Designing an antibody Fv against a Pseudomonas integrase

The target is an integrase from Pseudomonas, possibly a single domain of it. The site is mostly loop, with acidic, hydrophobic and basic side chains close together.

Target sequence: MAIKLKRSNLQEDKYVYTWKRDKGDGKYIGPLDRAKVDKDEGYEVLEFIENLMNVHRKDKLSDVHAVENVLHAPELSTVVSRSDLNIVAKAALRW

Starting Fv: VH: EVQLVESGGGLMRPGGSLKLSCAASGFTFSDYAMSWVRQTPEKRLEWVAYIKEDGSSAYYADTEKGRFTISRDNAKNTLYLQLSSLKIEDTAMYYCVRADSKHNVLDYWGQGTSVTVSS VL: DIKMTQSPSSMYASLGERVTFTCKASQDVGKAVSWFQQRPGKSPKTLIYRTSNLADGVPSRFSGSGSGQDYSLTISSLEYEDMGVYFCLQEKQRPLTFGGGTKLELK

The predicted pose of the binder on its target:
Amino acid sequence: MAIKLKRSNLQEDKYVYTWKRDKGDGKYIGPLDRAKVDKDEGYEVLEFIENLMNVHRKDKLSDVHAVENVLHAPELSTVVSRSDLNIVAKAALRW
Amino acid sequence: EVQLVESGGGLMRPGGSLKLSCAASGFTFSDYAMSWVRQTPEKRLEWVAYIKEDGSSAYYADTEKGRFTISRDNAKNTLYLQLSSLKIEDTAMYYCVRADSKHNVLDYWGQGTSVTVSS
Amino acid sequence: DIKMTQSPSSMYASLGERVTFTCKASQDVGKAVSWFQQRPGKSPKTLIYRTSNLADGVPSRFSGSGSGQDYSLTISSLEYEDMGVYFCLQEKQRPLTFGGGTKLELK
Repeated sequence: MAIKLKRSNLQEDKYVYTWKRDKGDGKYIGPLDRAKVDKDEGYEVLEFIENLMNVHRKDKLSDVHAVENVLHAPELSTVVSRSDLNIVAKAALRW
Repeated sequence: EVQLVESGGGLMRPGGSLKLSCAASGFTFSDYAMSWVRQTPEKRLEWVAYIKEDGSSAYYADTEKGRFTISRDNAKNTLYLQLSSLKIEDTAMYYCVRADSKHNVLDYWGQGTSVTVSS
Repeated sequence: DIKMTQSPSSMYASLGERVTFTCKASQDVGKAVSWFQQRPGKSPKTLIYRTSNLADGVPSRFSGSGSGQDYSLTISSLEYEDMGVYFCLQEKQRPLTFGGGTKLELK
């Protein structure tokens, strides 16, 4: 069963996000840049985590936070492509 | 015109409590997150607290652990900061600051209210 | 906590000069840097957000740049009203942290 994530699932006490599509419909609506992930945009981060977790059949809040922490690791600051981030996050979390 | 007017500052003894208020006008208050930032006598700026648009979550600087509480009343267009267990190092000008979470910006600052803590 | 370092703590410049302020973060902050001006006796005013975006009502002589750990604010041609203290802020992670400020005085 596919999981669906929401804003409250992210660690906003630690990471600061923009929420460009927060008003109106309550959903992220619009084209995604499939090549890169904007790590500071909350809806892009949610979408990335949601997809990775569904591929690997993860469903715990701790899994959400683990992927989130990987995305924001200072040593990965230059790794922004969606394909590279999928690889790095899978390896880091041993999924 | 965006207007943020802080009040409630004053002279306090260590261990005391104080509640700061910020009256907002000129914009739809419930559309914006809000923050408190203070400026010490040495002129250093220190972020204190942040509260979401609907008041559902609040975040604090570590130095205020359990001593300060940010809150808001969207019906009254008012932001609050409850200061408890005051210390001499809490002496500062306290600014009410509007935050736009869509662009992650502290975009408008009030004029401040002064809190002095001395024995 | 991410430390923001501004140097020098003060500087002098003449009207019409190009002035550059610098700010260094203790780690990569992903361009989540804002700049503020505080004129004497006034509250801070937002100039730049997210490295290079000019806030509403800010004159075009102000610009920002940077990436990684190194960020700058530039005044292309100094005017009398630009006297004051300039602060940077990182907004990558909480707690939000300000630099110590650089005071700008006219010669």

All structures here, and all verdicts on whether a mutation helps or harms binding, are computed rather than measured. Numbering is sequential along each chain and follows no antibody scheme. Each mutant is built from and compared with the parent, the best design so far.

At the start, light-chain K92 and R94 in CDR-L3 pair their backbones with target V16 and K14, while heavy-chain CDR-H2 meets target E12 and D13.

Does heavy-chain S101D weaken or strengthen predicted binding?

Result: It strengthens it, and this mutant becomes the parent. The CDR-H3 serine forms a backbone hydrogen bond with target W19, whereas aspartate only grazes target T18 and W19. These contacts do not explain the gain, though a negative charge may suit the basic target residues nearby.

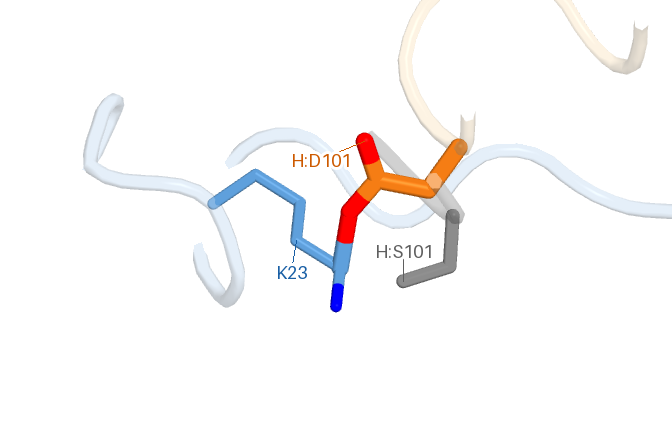
Heavy-chain S101D near target K23, with the old side chain gray, the new one orange and the target blue. The close-ups each come from a single predicted structure, whose polar contacts are dashed; the text counts only contacts that most of the models share.

Is heavy-chain N104S with light-chain R94Q a gain or a loss?

Result: A large predicted loss. In the parent, the asparagine rests on target T18, and the arginine lies against target D13 and V16 while hydrogen bonding to the backbone of E12 and K14. The mutant cannot be placed reliably on the target, and neither mutation can be blamed alone.

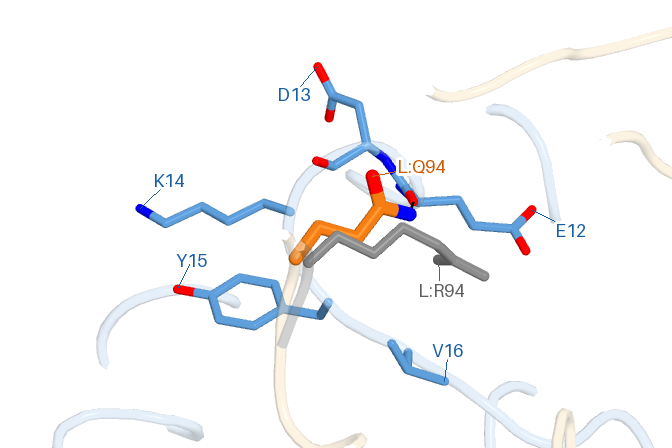
Light-chain R94Q with target residues E12 through V16.

Should heavy-chain N104V with light-chain E91Y count as a downgrade from the parent?

Result: Yes, a predicted downgrade. Valine gives up the asparagine's packing against target T18 and finds no lasting partner. Tyrosine in CDR-L3 merely brushes target V16, as glutamate does. The lost packing may matter, but so may the added bulk.

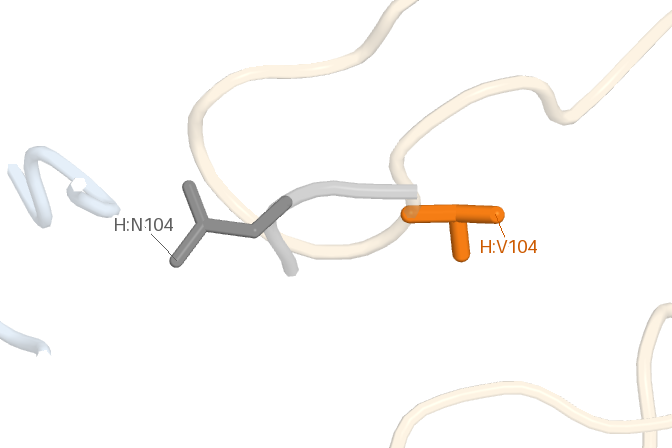
Heavy-chain N104V, with the parent laid onto the mutant's pose and no target residue near enough to draw.

Does light-chain R94S alone weaken or strengthen modelled binding?

Result: It weakens it greatly. No dependable bound arrangement emerges. Serine could in principle keep the backbone pairing with target K14, so the loss suggests that arginine's long side chain, lying across target D13 and V16, helps seat CDR-L3.

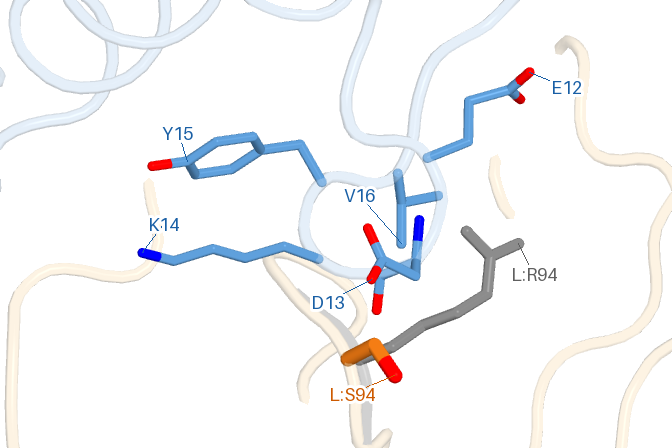
Light-chain R94S laid onto the parent's pose, with target E12 through V16.

Would you call heavy-chain K52R with light-chain K31I a gain or a loss?

Result: A predicted gain, and both mutations carry forward. In CDR-H2, lysine's salt bridge with target E12 gives way to arginine packing against target R7. Arginines can stack their flat ends despite sharing a charge. In CDR-L1, isoleucine lightly touches target D40, where lysine has no steady contact. Heavy-chain D101 gains packing against target W19, while light-chain R50 loses its salt bridge with target D40. Either mutation could be responsible for the improvement.

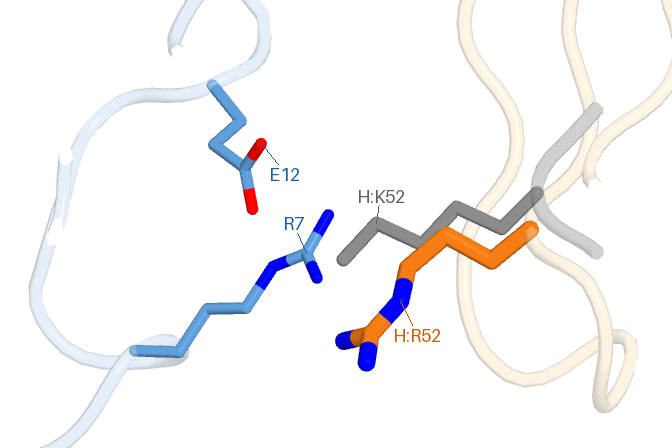
Heavy-chain K52R with target R7 and E12.

Is heavy-chain Y59W with light-chain D28V a step down from the parent?

Result: Yes, a computed step down. Tryptophan keeps the tyrosine's packing against target E12 and D13 and adds a hydrogen bond to the E12 backbone. Valine stays against target S77 but loses aspartate's hydrogen bond. Elsewhere, heavy-chain E53 switches its salt bridge from target R21 to K23. Heavy-chain D101 also loses links it has in the current parent, a salt bridge with target R7 and a backbone bond with W19. These losses may outweigh the new bond.

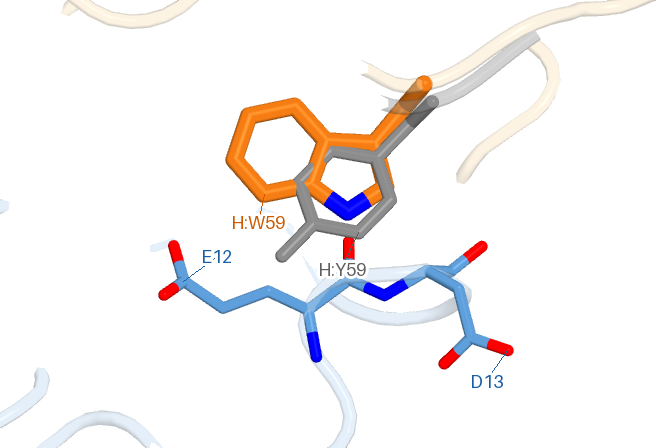
Heavy-chain Y59W with target E12 and D13.

Do heavy-chain R52E and light-chain R94K weaken or strengthen predicted binding?

Result: They weaken it sharply. Glutamate forms a salt bridge with target R7 but sits near the like-charged E12. Heavy-chain D101 loses its bonds to target R7 and W19, and heavy-chain E53 its bridge to R21, so the new acid may simply compete for a partner. Lysine preserves the hydrogen bonds to the target backbone and lies against D13 and K14, but lacks arginine's contact with V16.

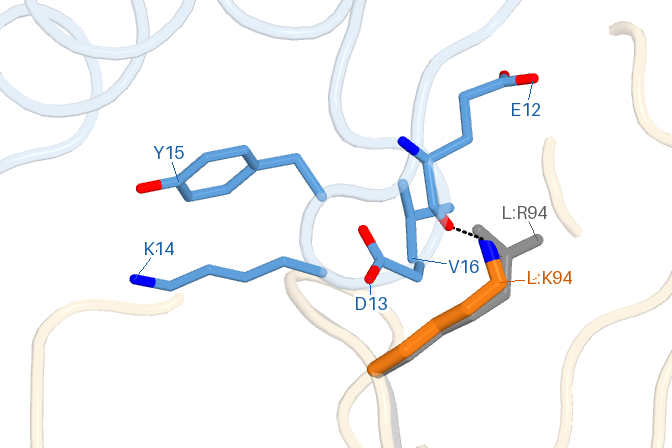
Light-chain R94K with target E12 through V16.

Are light-chain E91L and Q93L together a gain or a loss?

Result: A computed gain, making this the new parent. Like the residues they replace, light-chain L91 skims target V16 and light-chain L93 lies against target Y15. Heavy-chain N104 loses its packing against target T18. With the CDR-L3 partners unchanged, a plausible reason is that leucines suit this hydrophobic patch better than polar side chains, though their separate contributions are unknown.

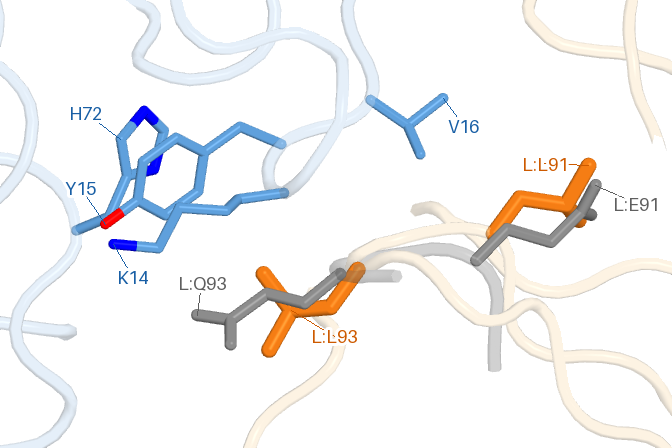
Light-chain E91L and Q93L with target K14, Y15, V16 and H72.

Should heavy-chain Y59L with N104A be considered a downgrade?

Result: No, the prediction is essentially a lateral move, and the parent stays. Leucine covers target E12 and D13 as tyrosine does, and alanine, like asparagine, makes only glancing contacts. Heavy-chain E53, D101 and K102 lose hold of target R21. Perhaps in compensation, heavy-chain Y50 hydrogen bonds to target R7 and light-chain R50 regains its bridge to target D40.

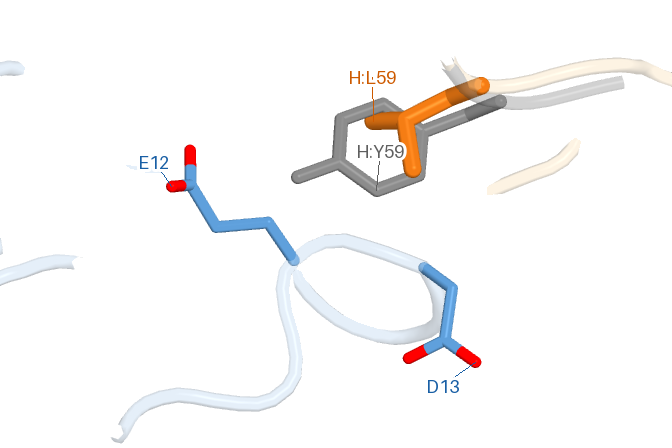
Heavy-chain Y59L with target E12 and D13.

Do heavy-chain Y59F and D101W weaken or strengthen modelled binding?

Result: They weaken it greatly. Phenylalanine retains the packing against target E12 and D13. Tryptophan still leans on target W19 but forfeits aspartate's backbone bond there and its salt bridges with target R7 and R21. Heavy-chain E53 and K102 also part from R21. New bonds from heavy-chain R52 to target E12 and from light-chain R94 to target Y15 do not make up the difference. Losing the acid is the likelier cause, although it is not tested alone.

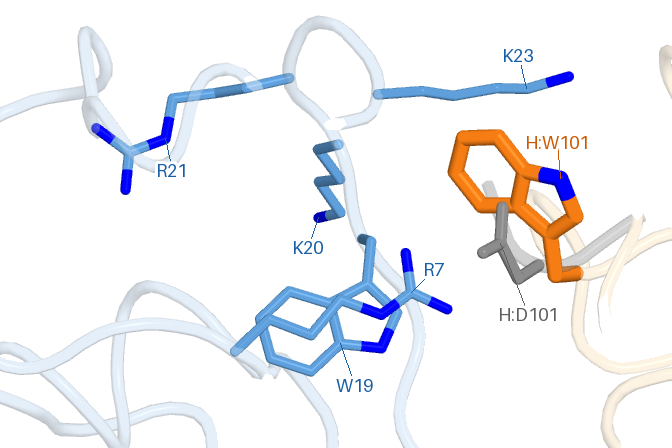
Heavy-chain D101W with target R7, W19, K20, R21 and K23.

Is heavy-chain Y59R with light-chain L93D a gain or a loss?

Result: A large predicted loss, with the Fv docking differently. Position 59 leaves target E12 and D13, and its arginine just reaches the target's own R94. Position 93 leaves target Y15, and its aspartate forms a salt bridge with target K90. Charged side chains may be poor substitutes at one or both of these packing positions.

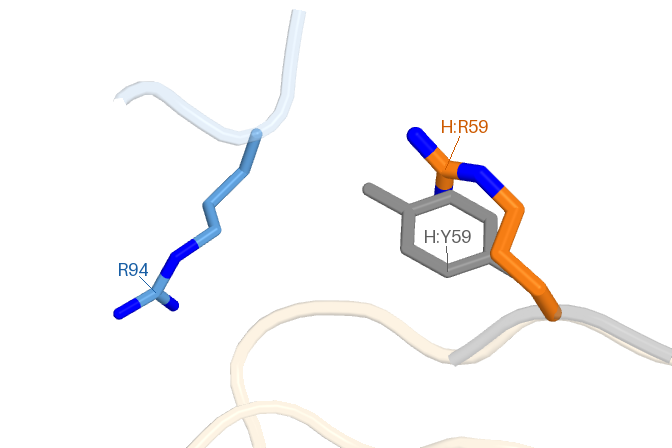
Heavy-chain Y59R near target R94, with the parent laid onto the mutant's pose.

Does light-chain R94N amount to a downgrade from the parent?

Result: Yes, a severe one in the prediction. Asparagine keeps the hydrogen bonds to the backbone of target E12 and K14 and the packing against D13, and heavy-chain N104 returns to target T18. What disappears is the contact with target V16. This suggests that backbone pairing is not enough without arginine's reach, and perhaps its charge.

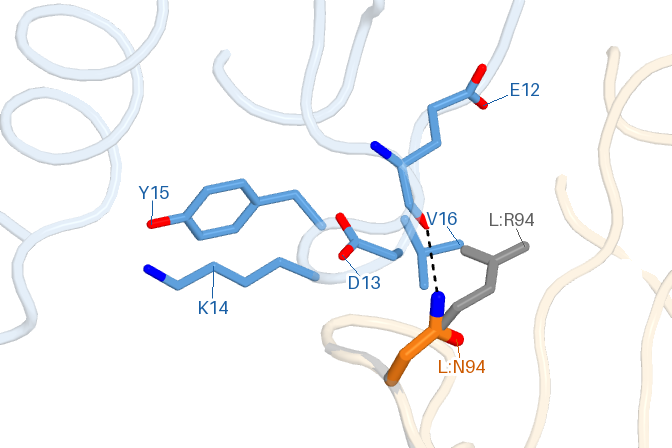
Light-chain R94N with target E12 through V16.

Does light-chain L96F weaken or strengthen computed binding?

Result: It weakens it sharply. This CDR-L3 leucine hardly meets target V16, yet phenylalanine leaves the Fv without a trustworthy placement. The contacts give no explanation, though the larger ring might crowd the loop.

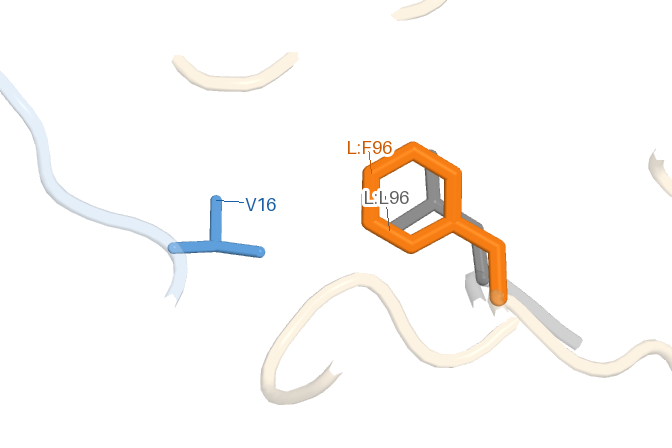
Light-chain L96F with target V16.

Would you judge heavy-chain Y59H with light-chain L93F a gain or a loss?

Result: Seemingly neither; the prediction is a wash, and the parent is kept. Histidine preserves the packing against target E12 and D13 and adds a hydrogen bond to D13. Phenylalanine takes leucine's place against target Y15. Both positions appear to tolerate some variety while that packing survives.

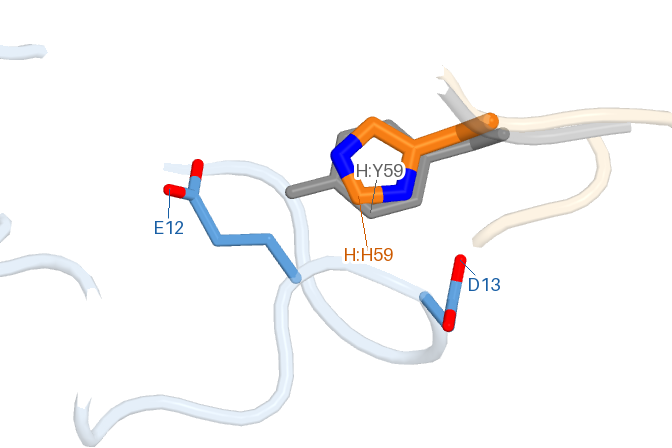
Heavy-chain Y59H with target E12 and D13.

Should heavy-chain R52L with D101L be rated below the parent?

Result: Yes, far below in predicted binding. The mutations remove the arginine that rests on target R7 and the aspartate that bridges target R7 and R21. No reliable complex is found, so the new contacts are unknown, but leucines seem ill suited to this charged patch.

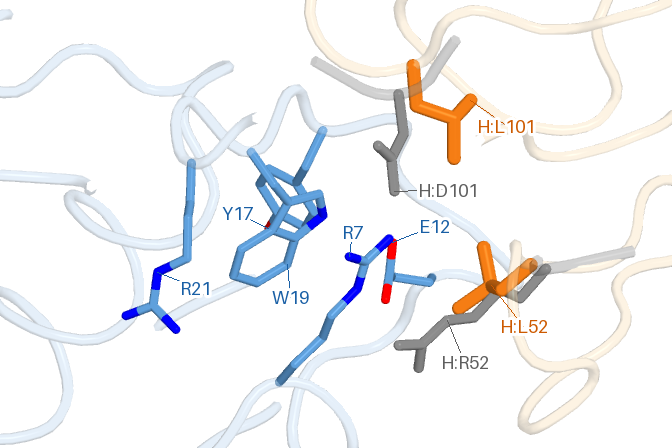
Heavy-chain R52L and D101L with target R7, E12, Y17, W19 and R21.

Does light-chain D28P weaken or strengthen predicted binding?

Result: Neither; it holds about steady, and the parent remains. Proline in CDR-L1 still sits against target S77 but lacks aspartate's hydrogen bond, which suggests that this bond contributes little.

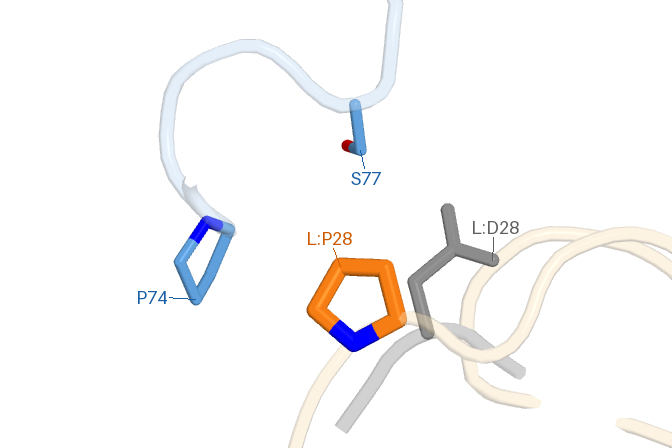
Light-chain D28P with target P74 and S77.

Is heavy-chain R52P with light-chain R94T a gain or a loss?

Result: A large computed loss. The arginines that meet target R7 and the E12 to V16 stretch are gone, and the mutant has no convincing docked position. Proline may distort CDR-H2, but the earlier single mutants suggest that replacing light-chain R94 could be enough.

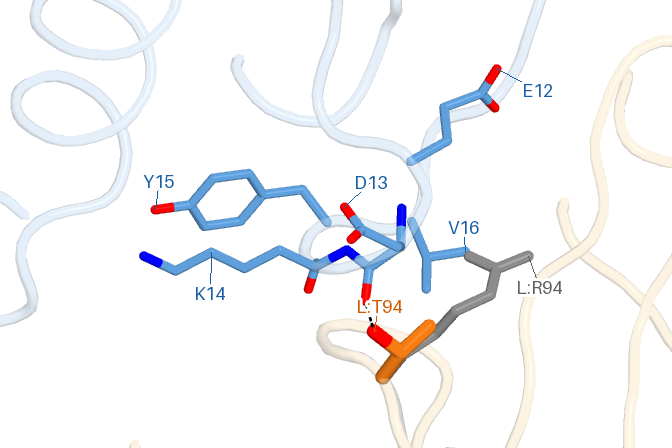
Light-chain R94T with target E12 through V16.

The best design carries heavy-chain K52R and S101D with light-chain K31I, E91L and Q93L. It is predicted to be far better than the start, and its interface is modelled with confidence.

Final Fv: VH: EVQLVESGGGLMRPGGSLKLSCAASGFTFSDYAMSWVRQTPEKRLEWVAYIREDGSSAYYADTEKGRFTISRDNAKNTLYLQLSSLKIEDTAMYYCVRADDKHNVLDYWGQGTSVTVSS VL: DIKMTQSPSSMYASLGERVTFTCKASQDVGIAVSWFQQRPGKSPKTLIYRTSNLADGVPSRFSGSGSGQDYSLTISSLEYEDMGVYFCLQLKLRPLTFGGGTKLELK

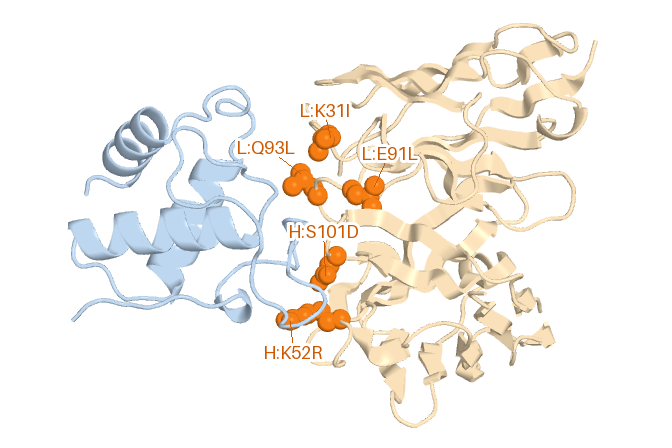
The final complex, with the target pale blue, the Fv pale orange and side chains that differ from the start as orange spheres.

The predictions favor a binder whose CDR-L3 runs along the target's backbone, with light-chain K92 pairing with target V16 and bridging to D40. They favor arginine at light-chain 94, spanning target E12 to V16; every mutant that replaces it fares far worse. Leucines at light-chain 91 and 93 are favored as a pair beside target V16 and Y15.

On the heavy chain, they favor aspartate at 101, between target R7 and R21 and against W19, with heavy-chain E53 and K102 also engaging R21. Arginine at heavy-chain 52 is favored together with isoleucine at light-chain 31. There is more latitude at heavy-chain 59, where tyrosine, leucine and histidine appear in comparable designs, and at light-chain 28.

The predictions argue against phenylalanine at light-chain 96. Less certainly, since the evidence comes from paired mutations, they also argue against hydrophobic residues at heavy-chain 101, an acid at heavy-chain 52, and charges at heavy-chain 59 and light-chain 93.